The target is a GIN domain-containing protein from *Sphingomonas aerolata*, shown here as a sequence that may be one domain of it.

Target sequence: MKGMRLDLAVSGAGSLAVKDAQADQLNATVIGTGRMTLAGRSARARLTVSGPGLIDATALAVDDLVVMQDGVGETRASARRTAQVTNSGAGSVTVAGTAACTVRAAATGPVICGR

The starting binder is a minibinder of 90 residues.

Starting binder sequence: DLSIPIPFSDGSVVEIRAYRSKRKKRPPRYVLSLEYGGVRVSGEIKSERKARRVLRFIREEFEGPLEPGELEELISFFARWVRRFEEEED

Predicted starting complex, target first:
């Protein structure tokens, strides 16, 4: 098993697009109003959005996904095997793909996850 | 101790740093990290020797001042080559 770990963070109003991420574990965090767009592949991914920002990881192929969202922002992702979503605010989370999905906490914001 | 500067055309300089990971793993790991304009990217790699190789390869590929829009290409290159050197021992 490869132990490649990639950590990405955007704080403030910045933006980041990564077109060919390749990892075993990818951690992505947006705090604030910025945005992050991810494409590529990772065995495991953890996506965190805190505040009104956005992570768009629909083009990131992920086997096992964790999404943690707080605030009014948005997370878009895809997962094949498992997905675990915590949405503590009014923002939205969408997880496409075939993953077996568990929503551990959801306040008022919509969560669309799995099939 | 292990670092390279990457100058940007706006006058800023990004340090790509390599340091020993604080995570307890066998064998110990190194972290390669980059930070620019509120964006931070880091990755782990198996050894100091591999970290030095990644830093040298990046320095050779990105010699002149970069435009801020090229940050995303630098990050993609960084992630690709950290992975590739990590895989060499497999």
């Amino acid at each position: 098993m490869k132990g490649m770990r990639l950590d990405l963070a955007v704080s403030g109003a910045g933006s980041l697009a990564v077109k060919d991420a390749q990892a075993d574990q990818l951690n992505a965090t947006v705090i604030g109003t910025g945005r992050m767009t991810l494409a590529g592949r990772s065995a495991r991914a953890r996506l965190t959005v805190s505040g009104p920002g956005l992570i768009d990881a629909t083009a990131l192929a992920v086997d096992d996904l964790v999404v943690m969202q707080d605030g009014v922002g948005e997370t878009r992702a895809s997962a094949r095997r498992t997905a675990q979503v915590t949405n503590s605010g009014a923002g939205s989370v969408t997880v496409a793909g075939t993953a077996a999905c568990t929503v551990r906490a959801a306040a008022t914001g919509p969560v669309i996850c799995g099939r | 101790d292990l670092s390279i500067p990457i100058p940007f055309s706006d006058g800023s300089v990004v340090e790509i740093r390599a340091y020993r990971s604080k995570r307890k793993k066998r064998p110990p790991r190194y972290v390669l990290s980059l930070e620019y304009g509120g964006v931070r990217v880091s990755g782990e790699i198996k050894s100091e020797r591999k970290a030095r190789r990644v830093l040298r390869f990046i320095r050779e590929e990105f010699e002149g001042p970069l435009e801020p829009g090229e940050l995303e290409e630098l990050i993609s290159f960084f992630a690709r080559w950290v992975r590739r050197f990590e895989e060499e021992e497999d």

Every structure and every effect on binding described below was computed by a structure prediction model, not measured, and whether any of these designs really binds is unknown.

Trial 1 joined two edits, R23W+V41N. Scoring of the pair against the target placed it below the parent sequence, a plain predicted loss, and the parent was kept. In the parent, R23 sat in a binder loop close to the target's R5, two positive charges facing each other, while V41, on the binder's fourth strand, rested against the target's L8. The model could not place the edited binder with confidence, so no new contacts can be read for W23 or N41. Polar asparagine is a poor match for a leucine, which may have contributed, but the trial does not separate the two edits.

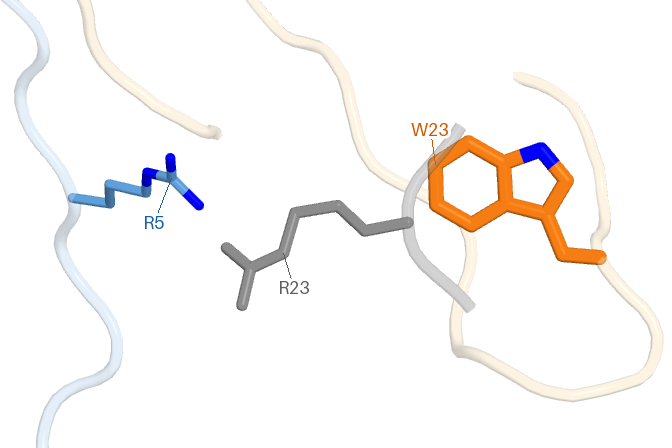
R23W, with the old side chain in gray, the new one in orange and the target's R5 in blue, the variant being laid onto the earlier design's pose. Here and below, any dashes link polar atoms that lie close in one sampled model; the text follows the consensus of the predictions, so the two can differ.

Trial 2 made the edit E87Q, near the end of the binder's second helix. Predicted binding held, and the parent sequence stayed in place. E87 had lain against the target's K2, a negative side chain beside a positive one. Glutamine is nearly the same size but carries no charge, and Q87 kept no lasting contact with the target. Since the loss of that contact cost nothing in the prediction, the pairing with K2 probably contributed little at this outer edge of the interface.

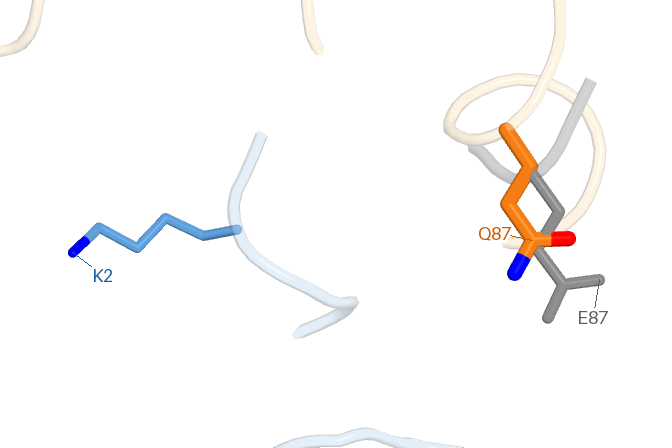
E87Q beside the target's K2.

Trial 3 made the edit E72L, at the start of the same helix. If this edit were made, the model predicted, the binder would bind the target worse; the drop was plain, and E72 was retained. In the parent, E72 lay against A17 on one of the target's strands. With leucine there the model gave no trustworthy placement, so the new contacts are unknown. Leucine removes both the charge and any chance of a side-chain hydrogen bond, and this loss of polarity is a possible reason for the result.

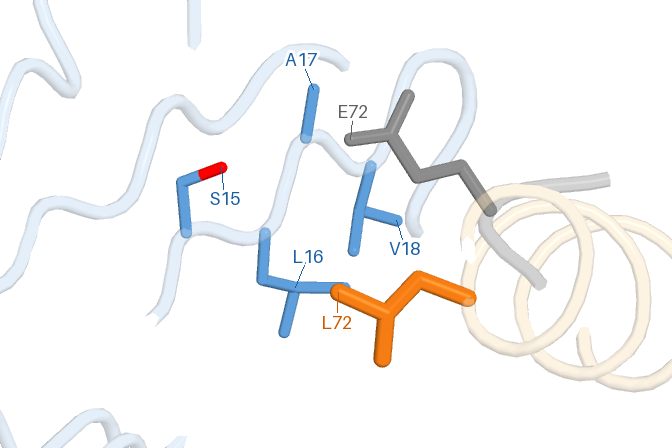
E72L near the target's S15, L16, A17 and V18, with the variant laid onto the earlier design's pose.

Trial 4 returned to position 72 with E72Q+R80Y, both on the second helix. In terms of predicted binding, the pair was neither a gain nor a loss relative to the parent sequence, which was therefore not replaced. The side chain of Q72 stayed against the target's A17 and added a hydrogen bond to the backbone of S15. R80 had only grazed the target's D20, and Y80 held no stable contact at all. Elsewhere, the binder's A79 lost its contact with the target's L6. The new polar contact and the lost nonpolar one may have offset each other, though the trial cannot show what either edit did alone.

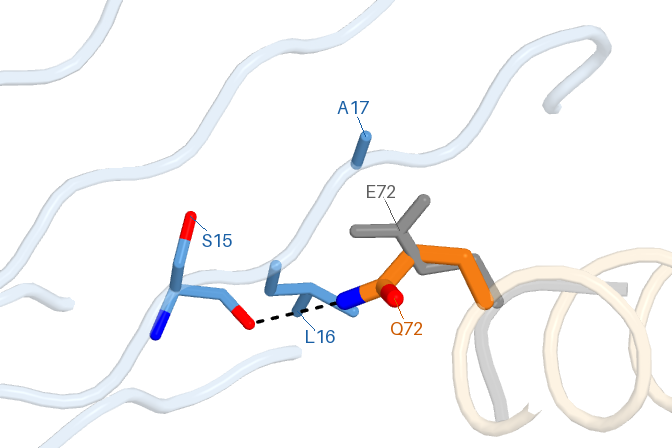
E72Q facing the target's S15, L16 and A17.

Trial 5 made the edit R83P, toward the end of the second helix. Should the binder carry it, its affinity for the target was predicted to hold steady, and the parent sequence remained the basis for further edits. R83 had rested against the target's M4 and Q22, and P83 rested against the same two residues. Two contacts also appeared nearby: the binder's A79 against the target's A21, and the binder's R80 against D20. Proline is smaller and uncharged, so the level result suggests that the positive charge at position 83 was not essential to the predicted binding.

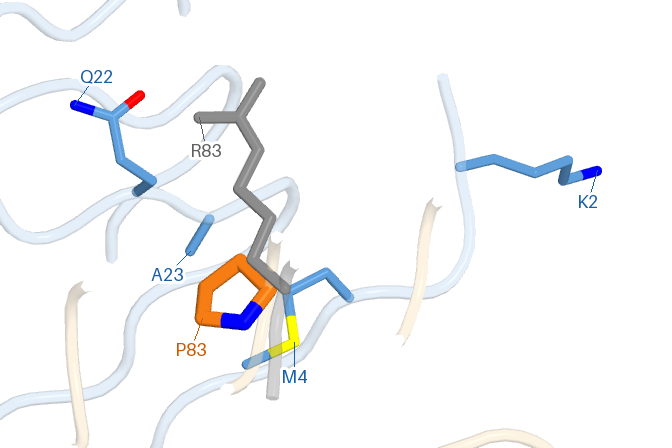
R83P near the target's K2, M4, Q22 and A23.

Trial 6 paired R29F+K46S, two edits in binder loops. Scoring of the pair against the target placed it level with the parent sequence, and neither edit was carried forward. R29 had made only marginal contact with the target's G3, whereas F29 settled against K2. Position 46 had no lasting target contact before or after. The binder's R83 gained a hydrogen bond to the backbone of the target's A23 and a salt bridge with D24, but the binder's R26 came close to R5, positive against positive. That repulsion may have offset some of what was gained.

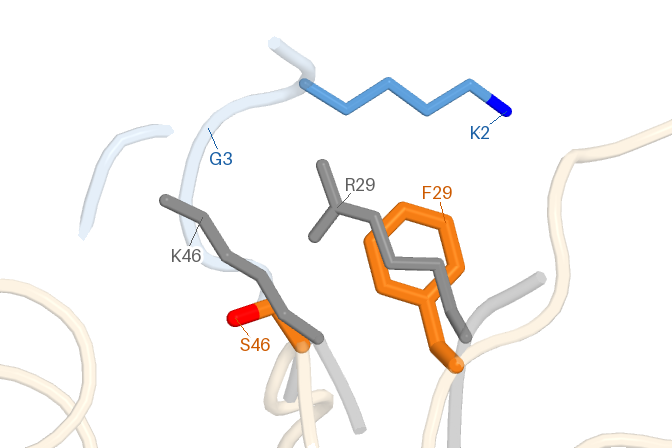
R29F and K46S, with the target's K2 and G3.

Trial 7 combined E72D+W81Q on the second helix. Predicted binding improved, and by a large margin, so this double variant became the new parent sequence. E72 had lain against the target's A17. The shorter D72 kept that contact, and its side chain added a hydrogen bond to the backbone of A17. Neither W81 nor Q81 made a lasting contact with the target. The new hydrogen bond is a plausible source of some of the gain, but glutamine for tryptophan is also a large change in size and polarity, and no trial separated the two.

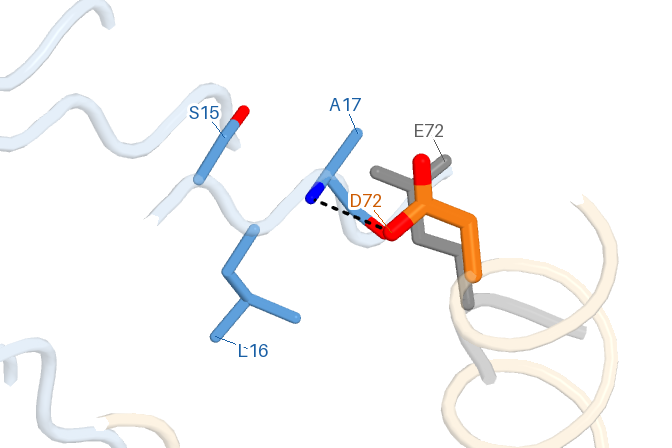
E72D beside the target's S15, L16 and A17.

Trial 8 made the edit V39N, on the fourth strand. If it were made, the binder was expected to bind the target equally well, and V39 stayed in the parent sequence. V39 had rested against the target's L16. N39 gave up that nonpolar contact, and its side chain formed a hydrogen bond to the backbone of S15 instead. The binder's Y36 also bonded to the S15 backbone and touched L16, as did V41. Against this, I75 lost L16, A79 lost L6 and E86 lost M4. Polar gains and nonpolar losses may roughly have cancelled.

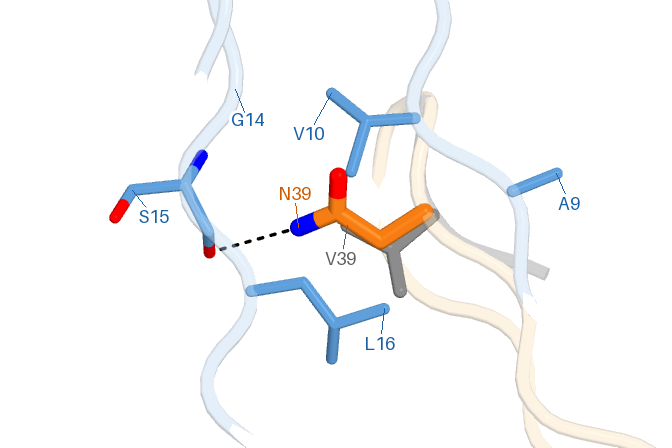
V39N near the target's A9, V10, G14, S15 and L16.

Trial 9 made the edit G38L, in the loop leading into the fourth strand. In terms of predicted binding, it was a large step backward from the parent sequence, and the glycine was kept. The backbone of G38 had paired with the backbone of the target's S11. L38 preserved that hydrogen bond and also laid its side chain against S11 and G12, so the contacts alone do not explain the loss. One possibility is that a bulky side chain, where glycine had none, strained the fit.

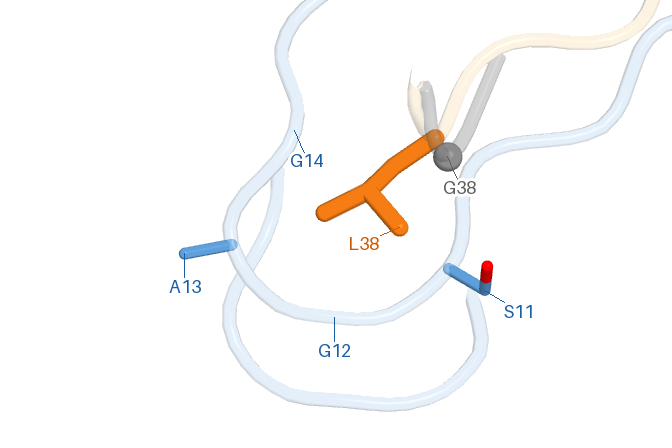
G38L near the target's S11, G12, A13 and G14.

Trial 10 made the edit E86A, late in the second helix. Should the binder carry it, its affinity for the target was predicted to fall, plainly though not drastically, and the parent sequence was unchanged. E86 had rested against the target's M4, whereas the much smaller A86 only skimmed it. The binder's A79 also lost its contact with L6, while V41 gained one with L16. The lost reach toward M4 is a likely part of the reason.

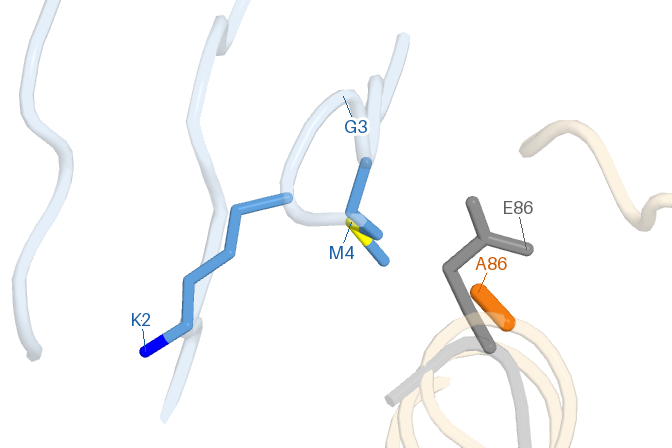
E86A near the target's K2, G3 and M4.

Trial 11 joined G38A+E44K, one edit before the fourth strand and one on it. Scoring of the pair against the target placed it far below the parent sequence, and both original residues were kept. The backbones of G38 and E44 had each formed a hydrogen bond with the target's backbone, at S11 and R5 respectively. The edited binder was not placed with confidence, so the fate of those bonds is unknown. Lysine would bring a positive charge toward positive R5, which may have hurt, but the share owed to each edit cannot be told.

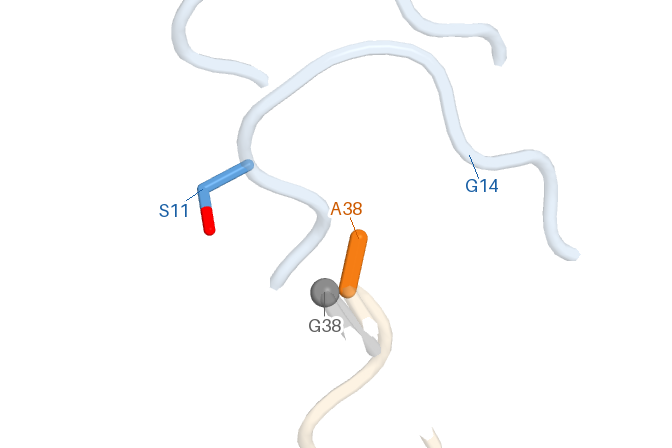
G38A near the target's S11 and G14.

Trial 12 made the edit S76I, midway along the second helix. Predicted binding worsened plainly, and S76 was retained. The small serine had only light contact with the target's A17, V18 and K19. I76 made a firmer contact, but with K19 alone. A large, nonpolar side chain against a charged lysine is a poor chemical match, which may be why the added contact did not help.

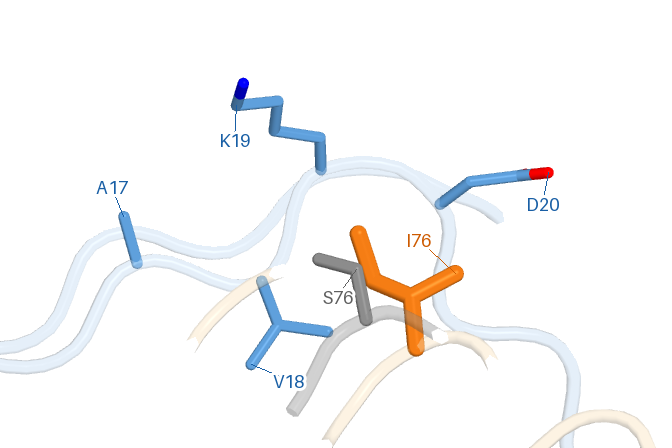
S76I near the target's A17, V18, K19 and D20.

Trial 13 made the edit E89K, close to the binder's C-terminal end. If it were made, the binder was predicted to bind the target equally well, and the parent sequence stayed as it was. Neither E89 nor K89 had a lasting contact with the target. Even a full reversal of charge therefore left the prediction level, as might be expected of a residue outside the interface.

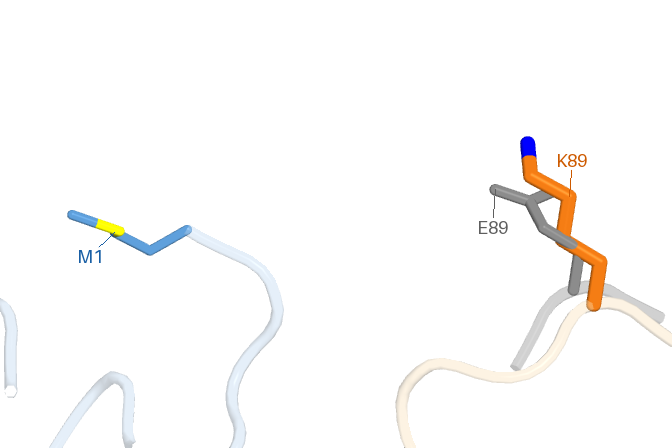
E89K, with the target's M1.

Trial 14 combined A79D+E89D, the first on the second helix and the second near the C-terminal end. In terms of predicted binding, the pair was a large step backward from the parent sequence, and neither edit was adopted. A79 had rested against the target's L6. D79 lost that contact, and its side chain formed a hydrogen bond to the backbone of Q22. Position 89 had no lasting contact in either form. Placing a charge where a small nonpolar residue had met a leucine is the likelier cause, although the edits were not tested apart.

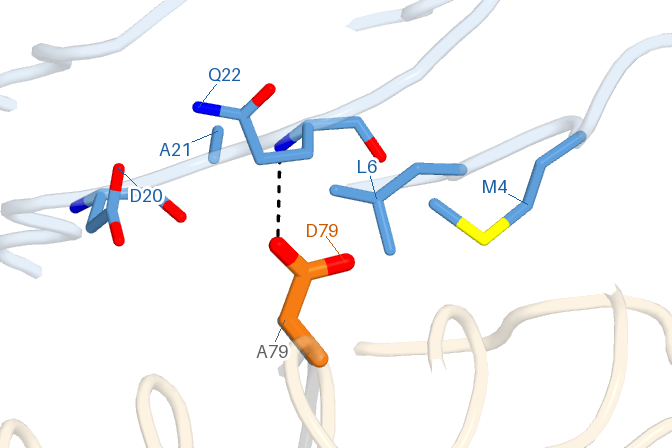
A79D near the target's M4, L6, D20, A21 and Q22.

Trial 15 made the edit E86Q, on the second helix. Should the binder carry it, its affinity for the target was predicted to fall sharply, so E86 remained. E86 had rested against the target's M4. Q86 touched both G3 and M4, and its side chain formed hydrogen bonds to the backbone of each. The binder's S42 also gained a hydrogen bond to D7. On paper the interface grew richer, and the contacts do not explain why the prediction fell.

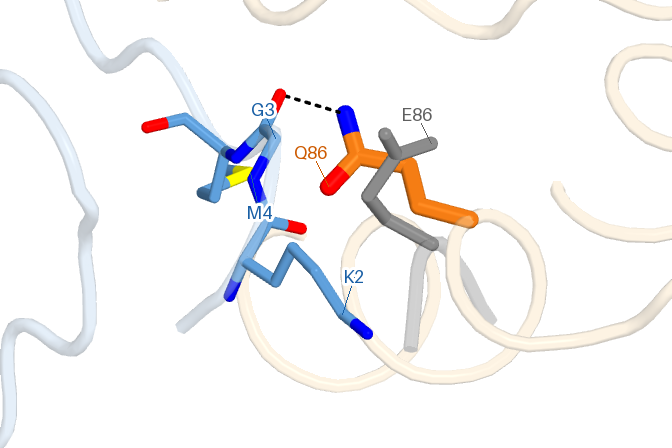
E86Q near the target's K2, G3 and M4.

Trial 16 made the edit V41A, on the fourth strand. Scoring against the target placed it far above the parent sequence, and A41 was carried forward in a new parent. V41 had rested against the target's L8, while the smaller A41 only brushed D7 and L8. Nearby, the side chain of R40 lay against A9, and D72 gained contact with L16. The smaller residue may have let its neighbors settle more closely, though this remains an inference.

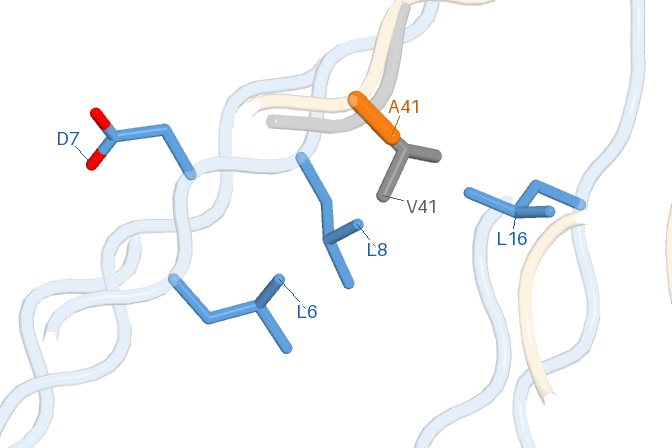
V41A near the target's L6, D7, L8 and L16.

Trial 17 made the edit E86H, on the second helix. Predicted binding held, and the parent sequence was not replaced. E86 had rested against the target's M4. H86 touched G3 as well as M4, and its side chain formed a hydrogen bond to the backbone of M4. The binder's R80 also moved against D20 and formed a salt bridge with it. These additions brought no predicted gain, and the contacts do not show what offset them.

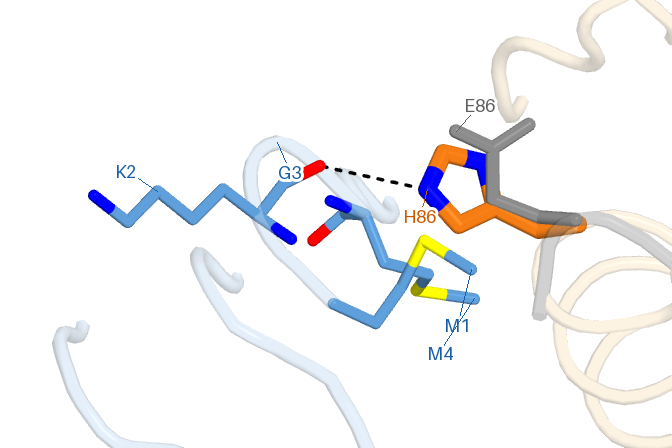
E86H near the target's M1, K2, G3 and M4.

The best design was thus the parent that entered the last trial, which differs from the starting binder by E72D, W81Q and V41A. Its predicted binding is far better than that of the start, and the model places its interface with confidence.

Final binder sequence: DLSIPIPFSDGSVVEIRAYRSKRKKRPPRYVLSLEYGGVRASGEIKSERKARRVLRFIREEFEGPLEPGELDELISFFARQVRRFEEEED

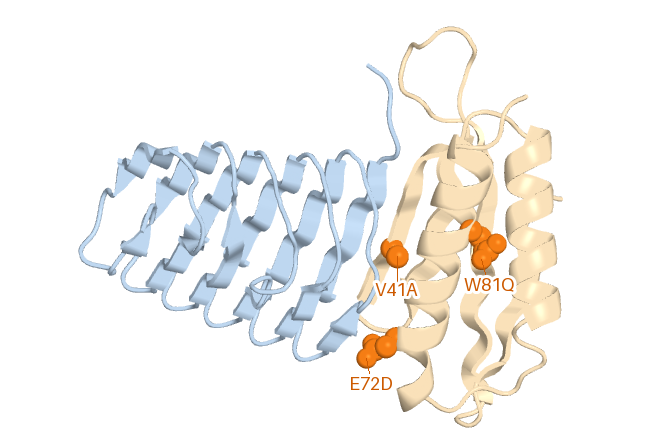
The whole final complex, with the target in pale blue, the binder in pale orange and the side chains that differ from the start as orange spheres.

For this target, the predictions favor a binder that lays a strand along the target's exposed strand backbone and covers the nonpolar residues beside it with a helix. On the strand side, the backbones of G38, R40 and S42 pair with S11, A9 and D7. Position 38 is best left as glycine: leucine alone was predicted to be far worse, and alanine fared no better, though only in company with E44K. Position 41 favors a small nonpolar side chain, with alanine predicted far better than valine. Position 39 accepted either valine or asparagine.

On the helix side, I75, A79 and V82 meet L16, L6 and M4, and nonpolar side chains suit these neighbors. A charge at position 79 is best avoided, with the caution that A79D was tried only alongside E89D. Position 72, beside A17, favors a short acidic residue that can bond to the target's backbone; aspartate came with W81Q, so its own share is unsettled, while leucine was predicted to be worse. Position 76 favors small serine over bulky isoleucine. At position 86, beside M4, glutamate is the safest choice: histidine matched it, but alanine was predicted worse and glutamine far worse, so extra hydrogen bonds there are no guarantee of a gain. Positions 83, 87 and 89 tolerated the changes tried and offer room for other needs.